# A nanobody against an L,D-transpeptidase domain

The starting design was a 113-residue nanobody, modelled against one face of an L,D-transpeptidase catalytic domain-containing protein from Verrucomicrobiales. Every structure and binding outcome described here came from computation, and none from measurement.

Target sequence: MRGRPSLVINLGEQMVYLFKGGELAGGSPISSGSEGYDTRPGRYSVIEKDIDHKSSIYGDYEDYQGNVIMQNIDNRKDPRPPDTRFEGAKMYYFMRIYGGVGMHQGYLPGYPASHGCIRLPGHMAEKFYYACPQGTPVQVVP

Starting nanobody: DVQLQASGGGSVQAGGSLRLSCVASQNNIDKMLNGWYRQVPGSQRERVALIFDGIIQYAGSVEGRFTISRDNAKNSIYLQMNNLKPEDSAVYYCRAFDGKDYWGQGTQVTVSS

Here is the predicted structure of the unmutated complex.
Amino acid sequence: MRGRPSLVINLGEQMVYLFKGGELAGGSPISSGSEGYDTRPGRYSVIEKDIDHKSSIYGDYEDYQGNVIMQNIDNRKDPRPPDTRFEGAKMYYFMRIYGGVGMHQGYLPGYPASHGCIRLPGHMAEKFYYACPQGTPVQVVP
Amino acid sequence: DVQLQASGGGSVQAGGSLRLSCVASQNNIDKMLNGWYRQVPGSQRERVALIFDGIIQYAGSVEGRFTISRDNAKNSIYLQMNNLKPEDSAVYYCRAFDGKDYWGQGTQVTVSS
């Protein structure tokens, strides 16, 4: 497939589609933001790429032996227990679309379950990462 | 323009099996996203299974019981449904998508206790 890449993220379907020159070239199931962390519809672009991104906001609280004490933390909302540290979530094949929201490898439970980011299966996160240079148009639709 | 004809629905006792078929009018389904969806009255159509680009995905409620497959030579998409439950009763629709949606007319599946 030849042509300029573009992405459509369909929140209602929980799918992302890759187009090249207007023709469908790929597709993947996704998991987007849950209620309270909704992924915002709009027209964006891939504004930043980072193959092994680590979140400064979302992650786990671990003890100093590396045991997970509290998981699924938003460190802006969840008080840190004594004798723990914040360990940011790894976001492999990260592509930022707006603010703190991007596309990356993650777990797909079959429904919107993230803090706003678009999760893809690992092999698809990798495929989309290498197919979409910085500047790739991204349309998010409900 | 792709036309899809779904068939294979029917009535079956819980624990039984059915195989749905969907025949496409054109010889290009291998380049399209294909899927099976279902709808009960009063609810939105929900995705049951999809096949595209080396990915097969199932709804959690059917995983391990349903199998989607595709026969490109016959322009056909299948859904093998095993160990059927009353909750699986619905109208089943096949889908083809290339940036534009094409839907089959639906085939009724009814599973009784």

Residues are numbered sequentially along each chain, without an antibody numbering scheme. The nanobody's Leu33 in CDR1 lay against the target's Tyr17. In CDR2, Phe52 covered the target's Leu24, Gly26 and Gly27, while Ile55 and Gln57 met its Pro29. Ile55 and Asp53 also reached the target's helical Met124, and Asp53 paired with its Lys127.

In CDR3, Phe97 rested on the target's Tyr17 and Leu24. The target's Glu13 formed a salt bridge with the nanobody's Arg95, hydrogen-bonded through its backbone to framework Arg47, and lay near Asp101.

All mutations were in the nanobody. Each mutant was built from and compared with the reference, the best design up to that point.

## 1. D98N and D101S

Together, D98N and D101S in CDR3 were predicted to improve binding. Asp101 had placed a negative charge beside the target's Glu13, and neutral serine plausibly relieved that repulsion. Asn98, like the aspartate before it, only grazed the target's Phe19 and Leu24. Other contacts shifted too, and Asp53 lost its salt bridge, so the gain could not be assigned to one change. This mutant became the reference.

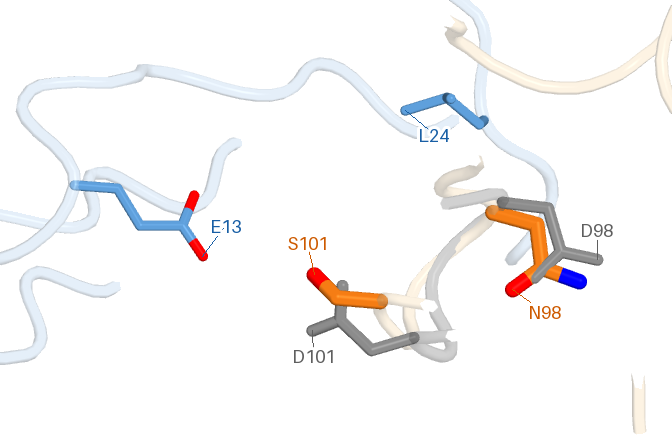
D98N and D101S near the target's Glu13 and Leu24, with old side chains in gray, new ones in orange and target residues in blue. Each close-up shows one of several predicted models, with close polar atoms joined by dashes; some don't hold up in repeat predictions, and the text doesn't count them.

## 2. I55L, F97L and S101M

The combination of I55L, F97L and S101M was predicted to impair binding severely. No reliable pose emerged. Ile55 and Ser101 had been marginal contacts, whereas Phe97 had covered the target's Tyr17, Phe19 and Leu24. That made the missing ring a likely, though unproven, cause.

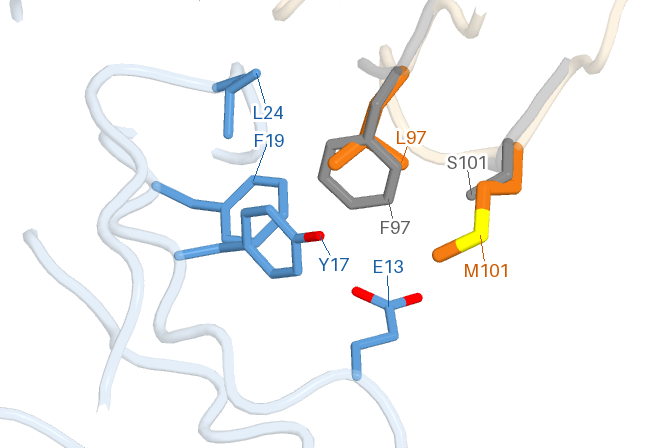
F97L and S101M laid onto the reference pose, with the target's Glu13, Tyr17, Phe19 and Leu24.

## 3. Q57T, F97T and S101Y

For Q57T, F97T and S101Y, the predicted effect was negative. Thr57 kept the contact with the target's Pro29, but Thr97 reached only Tyr17, giving up Phe19 and Leu24. Tyr101 added hydrogen bonds to the target's Asn10 and Glu13, which may have partly offset the lost hydrophobic packing.

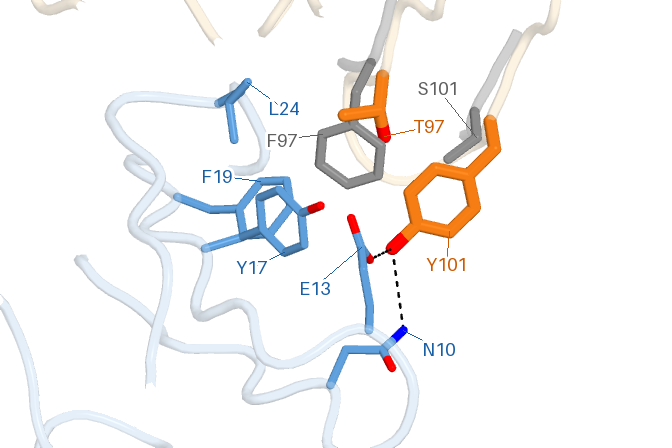
F97T and S101Y with the target's Asn10, Glu13, Tyr17, Phe19 and Leu24.

## 4. F97V

On its own, F97V was predicted to be highly damaging. The nanobody no longer had a dependable placement. Valine is hydrophobic but short, and probably could not span the target's Tyr17, Phe19 and Leu24 as the phenyl ring had. Similarly small threonine had retained a pose, but it had come with other mutations that may have supported it.

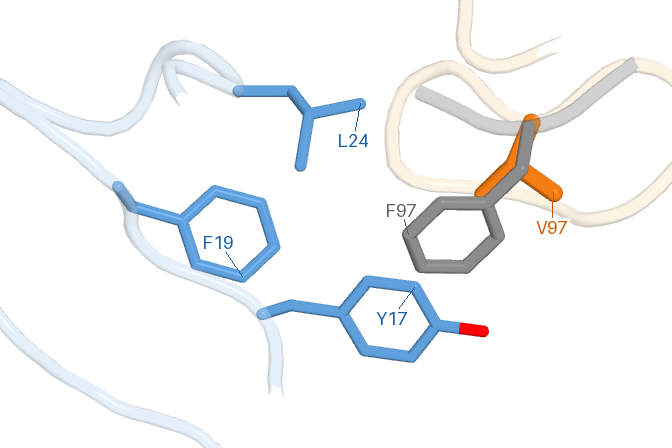
F97V laid onto the reference pose, with the target's Tyr17, Phe19 and Leu24.

## 5. F52L, F97W and S101T

A strongly negative effect was predicted for F52L, F97W and S101T. Both interface phenylalanines changed at once, and no trustworthy complex resulted. Leucine may have covered the target's Leu24, Ala25 and Gly26 less well, or tryptophan may have been too bulky for the Phe97 site.

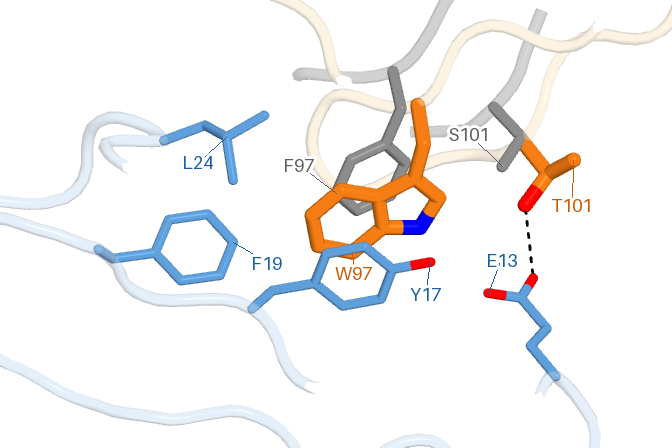
F97W and S101T with the target's Glu13, Tyr17, Phe19 and Leu24.

## 6. F52G and R95A

Pairing F52G with R95A was predicted to impair binding greatly. Glycine removed the ring lying along the target's strand. Alanine removed both the salt bridge to the target's Glu13 and a hydrogen bond to its Tyr17. Either loss might explain why the pose became uncertain.

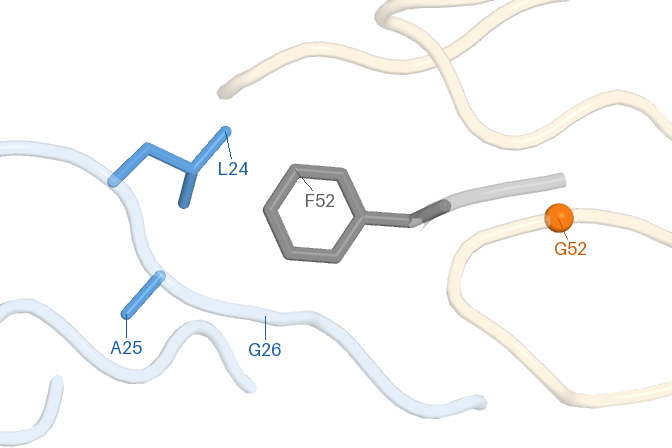
F52G with the target's Leu24, Ala25 and Gly26.

## 7. L33R

The single CDR1 mutation L33R was predicted to be very damaging. Leu33 had sat against the target's Gly27, where the lack of a side chain allows a close approach. A long, charged arginine was probably hard to accommodate there, and no convincing pose was found.

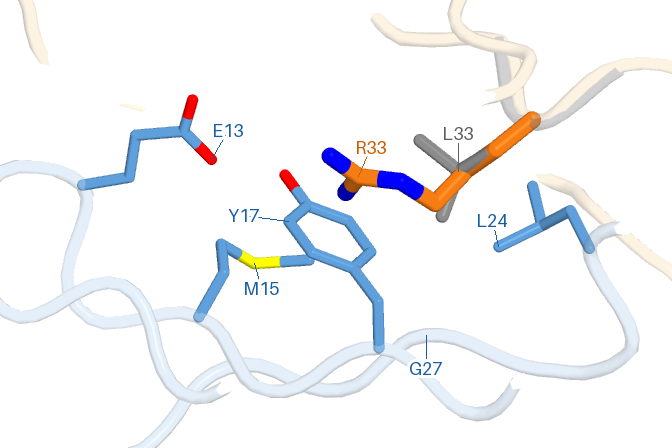
L33R laid onto the reference pose, with the target's Glu13, Met15, Tyr17, Leu24 and Gly27.

## 8. R95N, F97I and G99I

With R95N, F97I and G99I, all in CDR3, the predicted effect was sharply negative. Asparagine could not supply a positive charge for the target's Glu13, isoleucine lacked the flat face of Phe97, and Ile99 added bulk near the target's Phe19. Without a credible pose, these effects could not be separated.

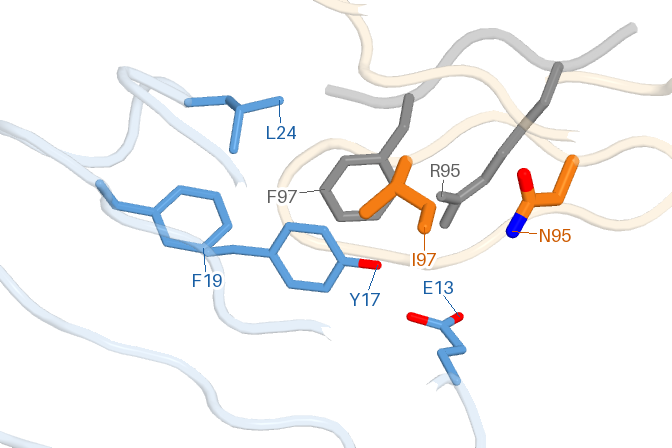
F97I and R95N with the target's Glu13, Tyr17, Phe19 and Leu24.

## 9. Q57F

Q57F in CDR2 was predicted to be advantageous. Glutamine had met only the target's Pro29, while phenylalanine also reached Pro121, His123 and Met124. The nanobody's Ile55 settled against Met124 as well. Aromatic rings pack well on proline and methionine, and this one appeared to fill the space between the target's strand and helix. The mutant became the reference.

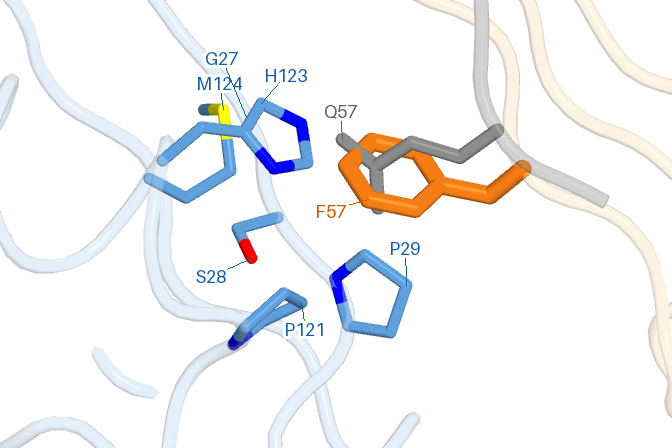
Q57F with the target's Pro29, Pro121, His123 and Met124.

## 10. F52M, F57L and G99R

F52M, F57L and G99R were together predicted to impair binding substantially. Met52 kept the same partners as phenylalanine, and Arg99 gained contact with the target's Phe19 and a backbone hydrogen bond to its Gly22. Leu57, however, retained only the target's Pro29. That retreat offered the most visible explanation, although the other mutations may have contributed.

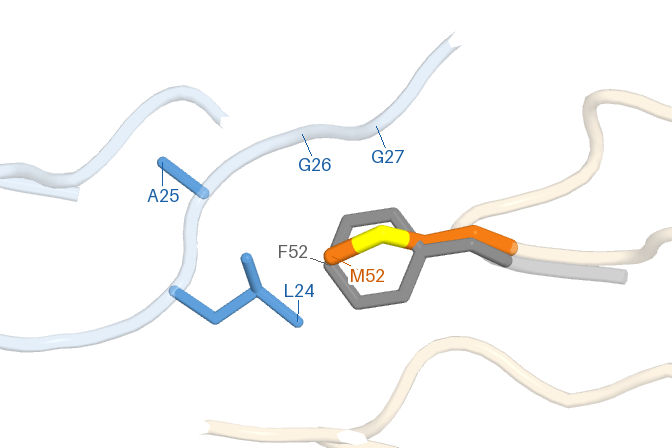
F52M with the target's Leu24, Ala25, Gly26 and Gly27.

## 11. L33I, F57H and N98Q

The mutant carrying L33I, F57H and N98Q had a large negative predicted effect. Ile33 shifted from the target's Gly27 to Tyr17 and Leu24, and Gln98 remained peripheral. His57 kept only the target's Pro29, suggesting that a smaller, more polar ring was a poor substitute for phenylalanine.

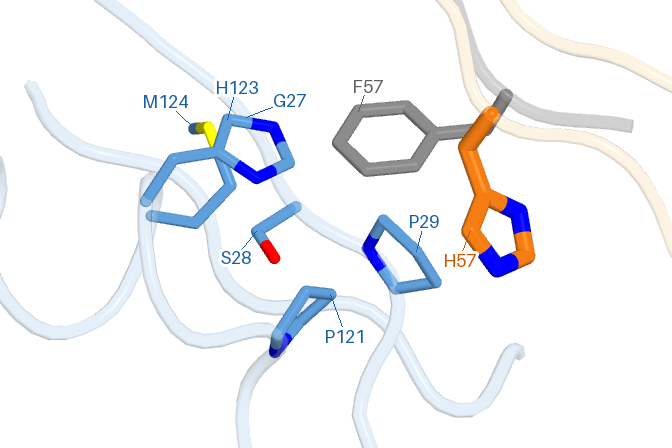
F57H with the target's Pro29, Pro121, His123 and Met124.

## 12. L33T and F52D

Introducing L33T and F52D was predicted to be severely damaging. The modelling did not settle on a pose. Both positions had presented nonpolar surface to the target's stretch from Leu24 to Gly27, which offered no positive charge to compensate for burying an aspartate.

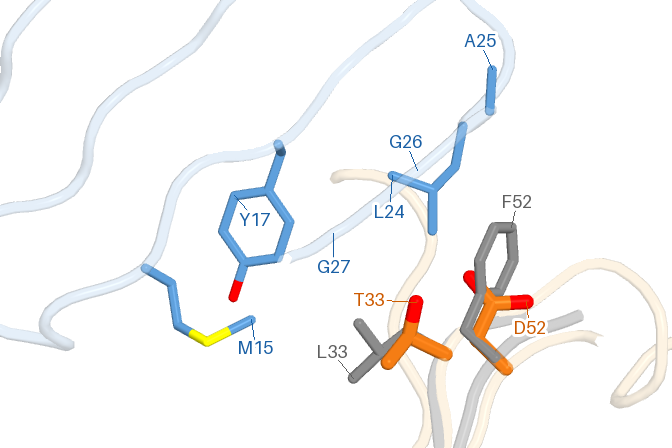
F52D and L33T laid onto the reference pose, with the target's Met15, Tyr17 and Leu24 to Gly27.

## 13. R95K and N98Y

For R95K with N98Y, the predicted effect was strongly negative. Lysine preserved both the salt bridge to the target's Glu13 and the hydrogen bond to its Tyr17. Tyr98 made no lasting contact, but asparagine had contributed little there. These contacts did not explain so large a decline.

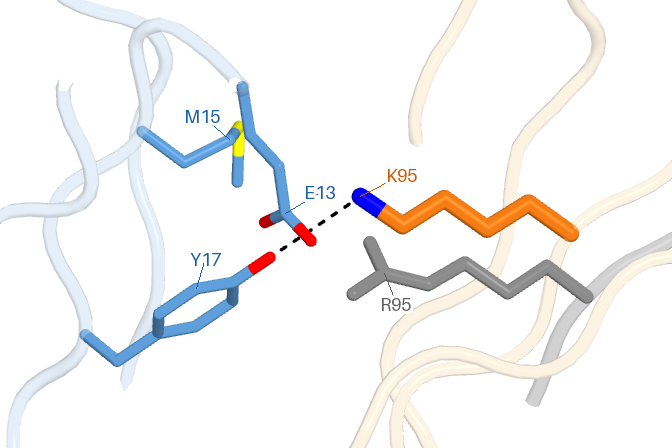
R95K with the target's Glu13, Met15 and Tyr17.

## 14. I55D

I55D in CDR2 was predicted to be tolerated, leaving binding about the same. Aspartate kept the contact with the target's Met124 and added a salt bridge to its Lys127. The cost of taking water away from the charges may have cancelled the benefit. The mutation was not retained.

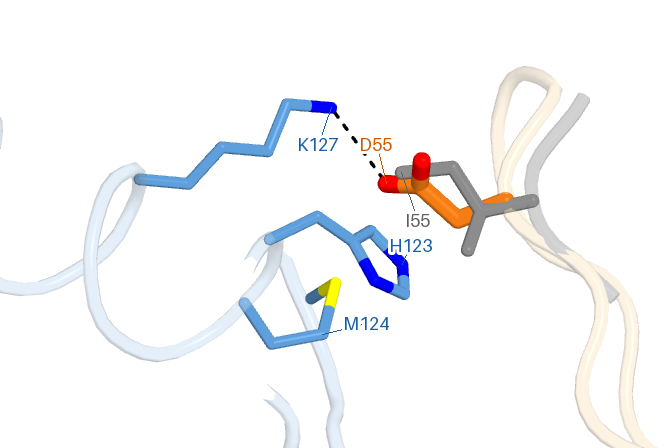
I55D with the target's His123, Met124 and Lys127.

## 15. M32Y

The predicted effect of M32Y in CDR1 was neutral. Methionine had made no consistent contact, and tyrosine merely brushed the target's Leu24, while the nanobody's Phe57 lost touch with Pro121. Position 32 seemed to lie at the rim of the interface, and the reference stayed unchanged.

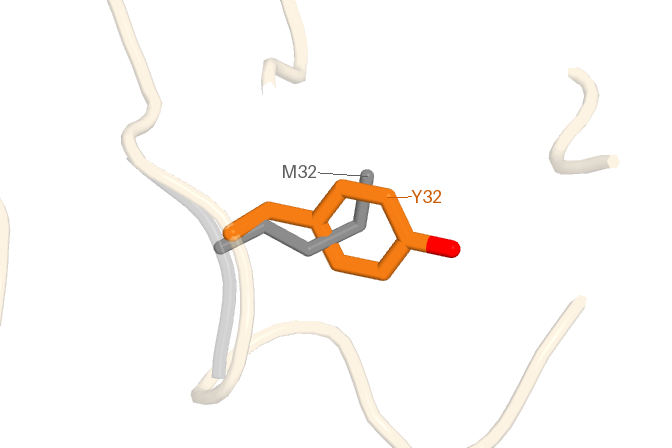
M32Y, with no target residue close enough to be drawn.

## 16. L33S and L50A

Together, L33S and L50A were predicted to impair binding heavily. Leu33 had met the target's Gly27, and Leu50 in CDR2 its Met15 and Pro29. Shortening both probably left too little surface against these strands, and the pose was no longer well defined.

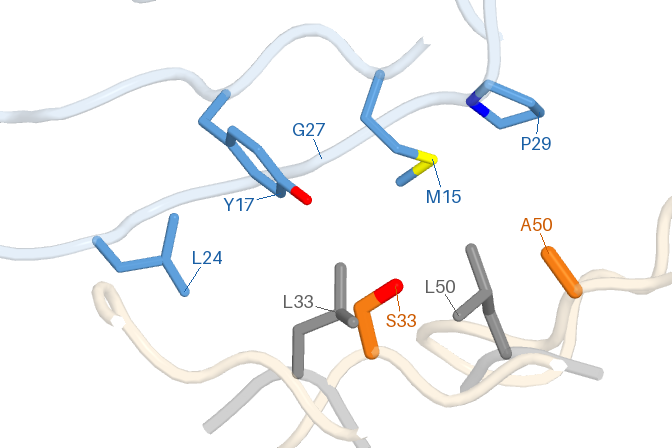
L33S and L50A with the target's Met15, Tyr17, Leu24, Gly27 and Pro29.

## 17. N34L, L50T and I55D

N34L, L50T and I55D were jointly predicted to improve binding. Asp55 again met the target's Met124 and paired with its Lys127. Position 34 made no stable contact before or after, Thr50 gave up the target's Met15 and Pro29, and the nanobody's Arg47 lost its contacts with Glu13 and Met15.

Since I55D alone had been neutral, the gain presumably needed one or both of the other mutations, perhaps through packing within the nanobody. The contacts did not account for it. This mutant became the reference.

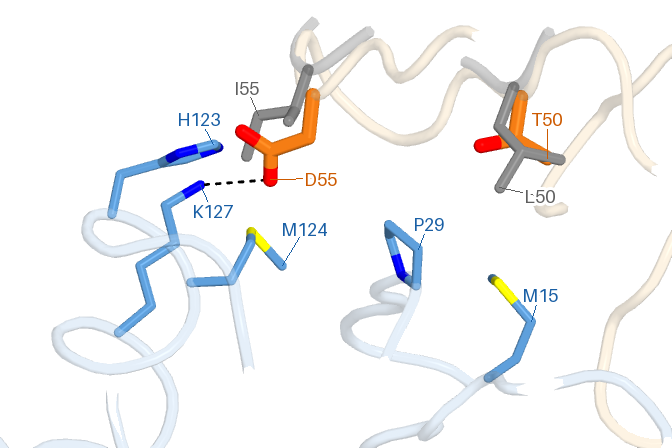
I55D and L50T with the target's Met15, Pro29, His123, Met124 and Lys127.

## What the predictions favored

Mutant 17 was the best design overall, carrying N34L, L50T, I55D, Q57F, D98N and D101S. It had a confidently modelled interface and was predicted to bind far better than the starting nanobody.

Final nanobody: DVQLQASGGGSVQAGGSLRLSCVASQNNIDKMLLGWYRQVPGSQRERVATIFDGDIFYAGSVEGRFTISRDNAKNSIYLQMNNLKPEDSAVYYCRAFNGKSYWGQGTQVTVSS

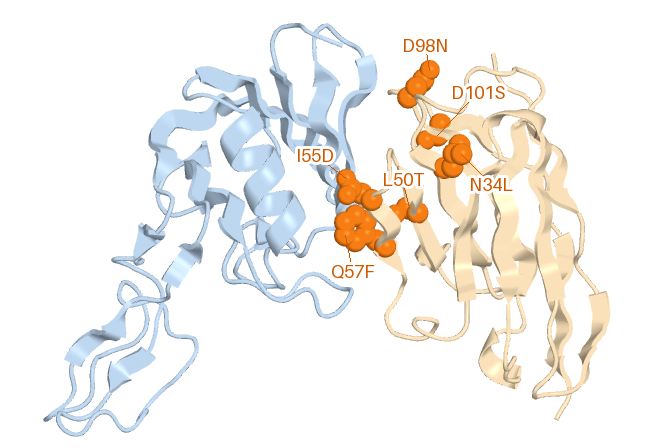
The whole final complex, with the target in pale blue, the nanobody in pale orange and side chains that differ from the start as orange spheres.

The predictions favored a hydrophobic core on the binder, built from three phenylalanines and a leucine. Phe97 covered the target's Tyr17, Phe19 and Leu24, Phe52 lay along its Leu24 to Gly26, and Phe57 joined its Pro29 to Pro121, His123 and Met124. Leu33 fitted against the target's Tyr17 and Gly27. Single mutations supported the choices at 33, 57 and 97, whereas position 52 was only ever changed in combination.

Around that core, the favored design complemented the target's charges. Arg95 paired with the target's Glu13 and hydrogen-bonded to its Tyr17, with a neutral residue nearby at 101. Asp55 faced the target's Lys127, although that pairing brought no predicted gain alone.

The predictions argued against an acidic side chain beside the target's Glu13, a charge in the hydrophobic core, and replacing the phenyl rings, even with other hydrophobic groups. On this surface, they favored close nonpolar fit over added polar contacts.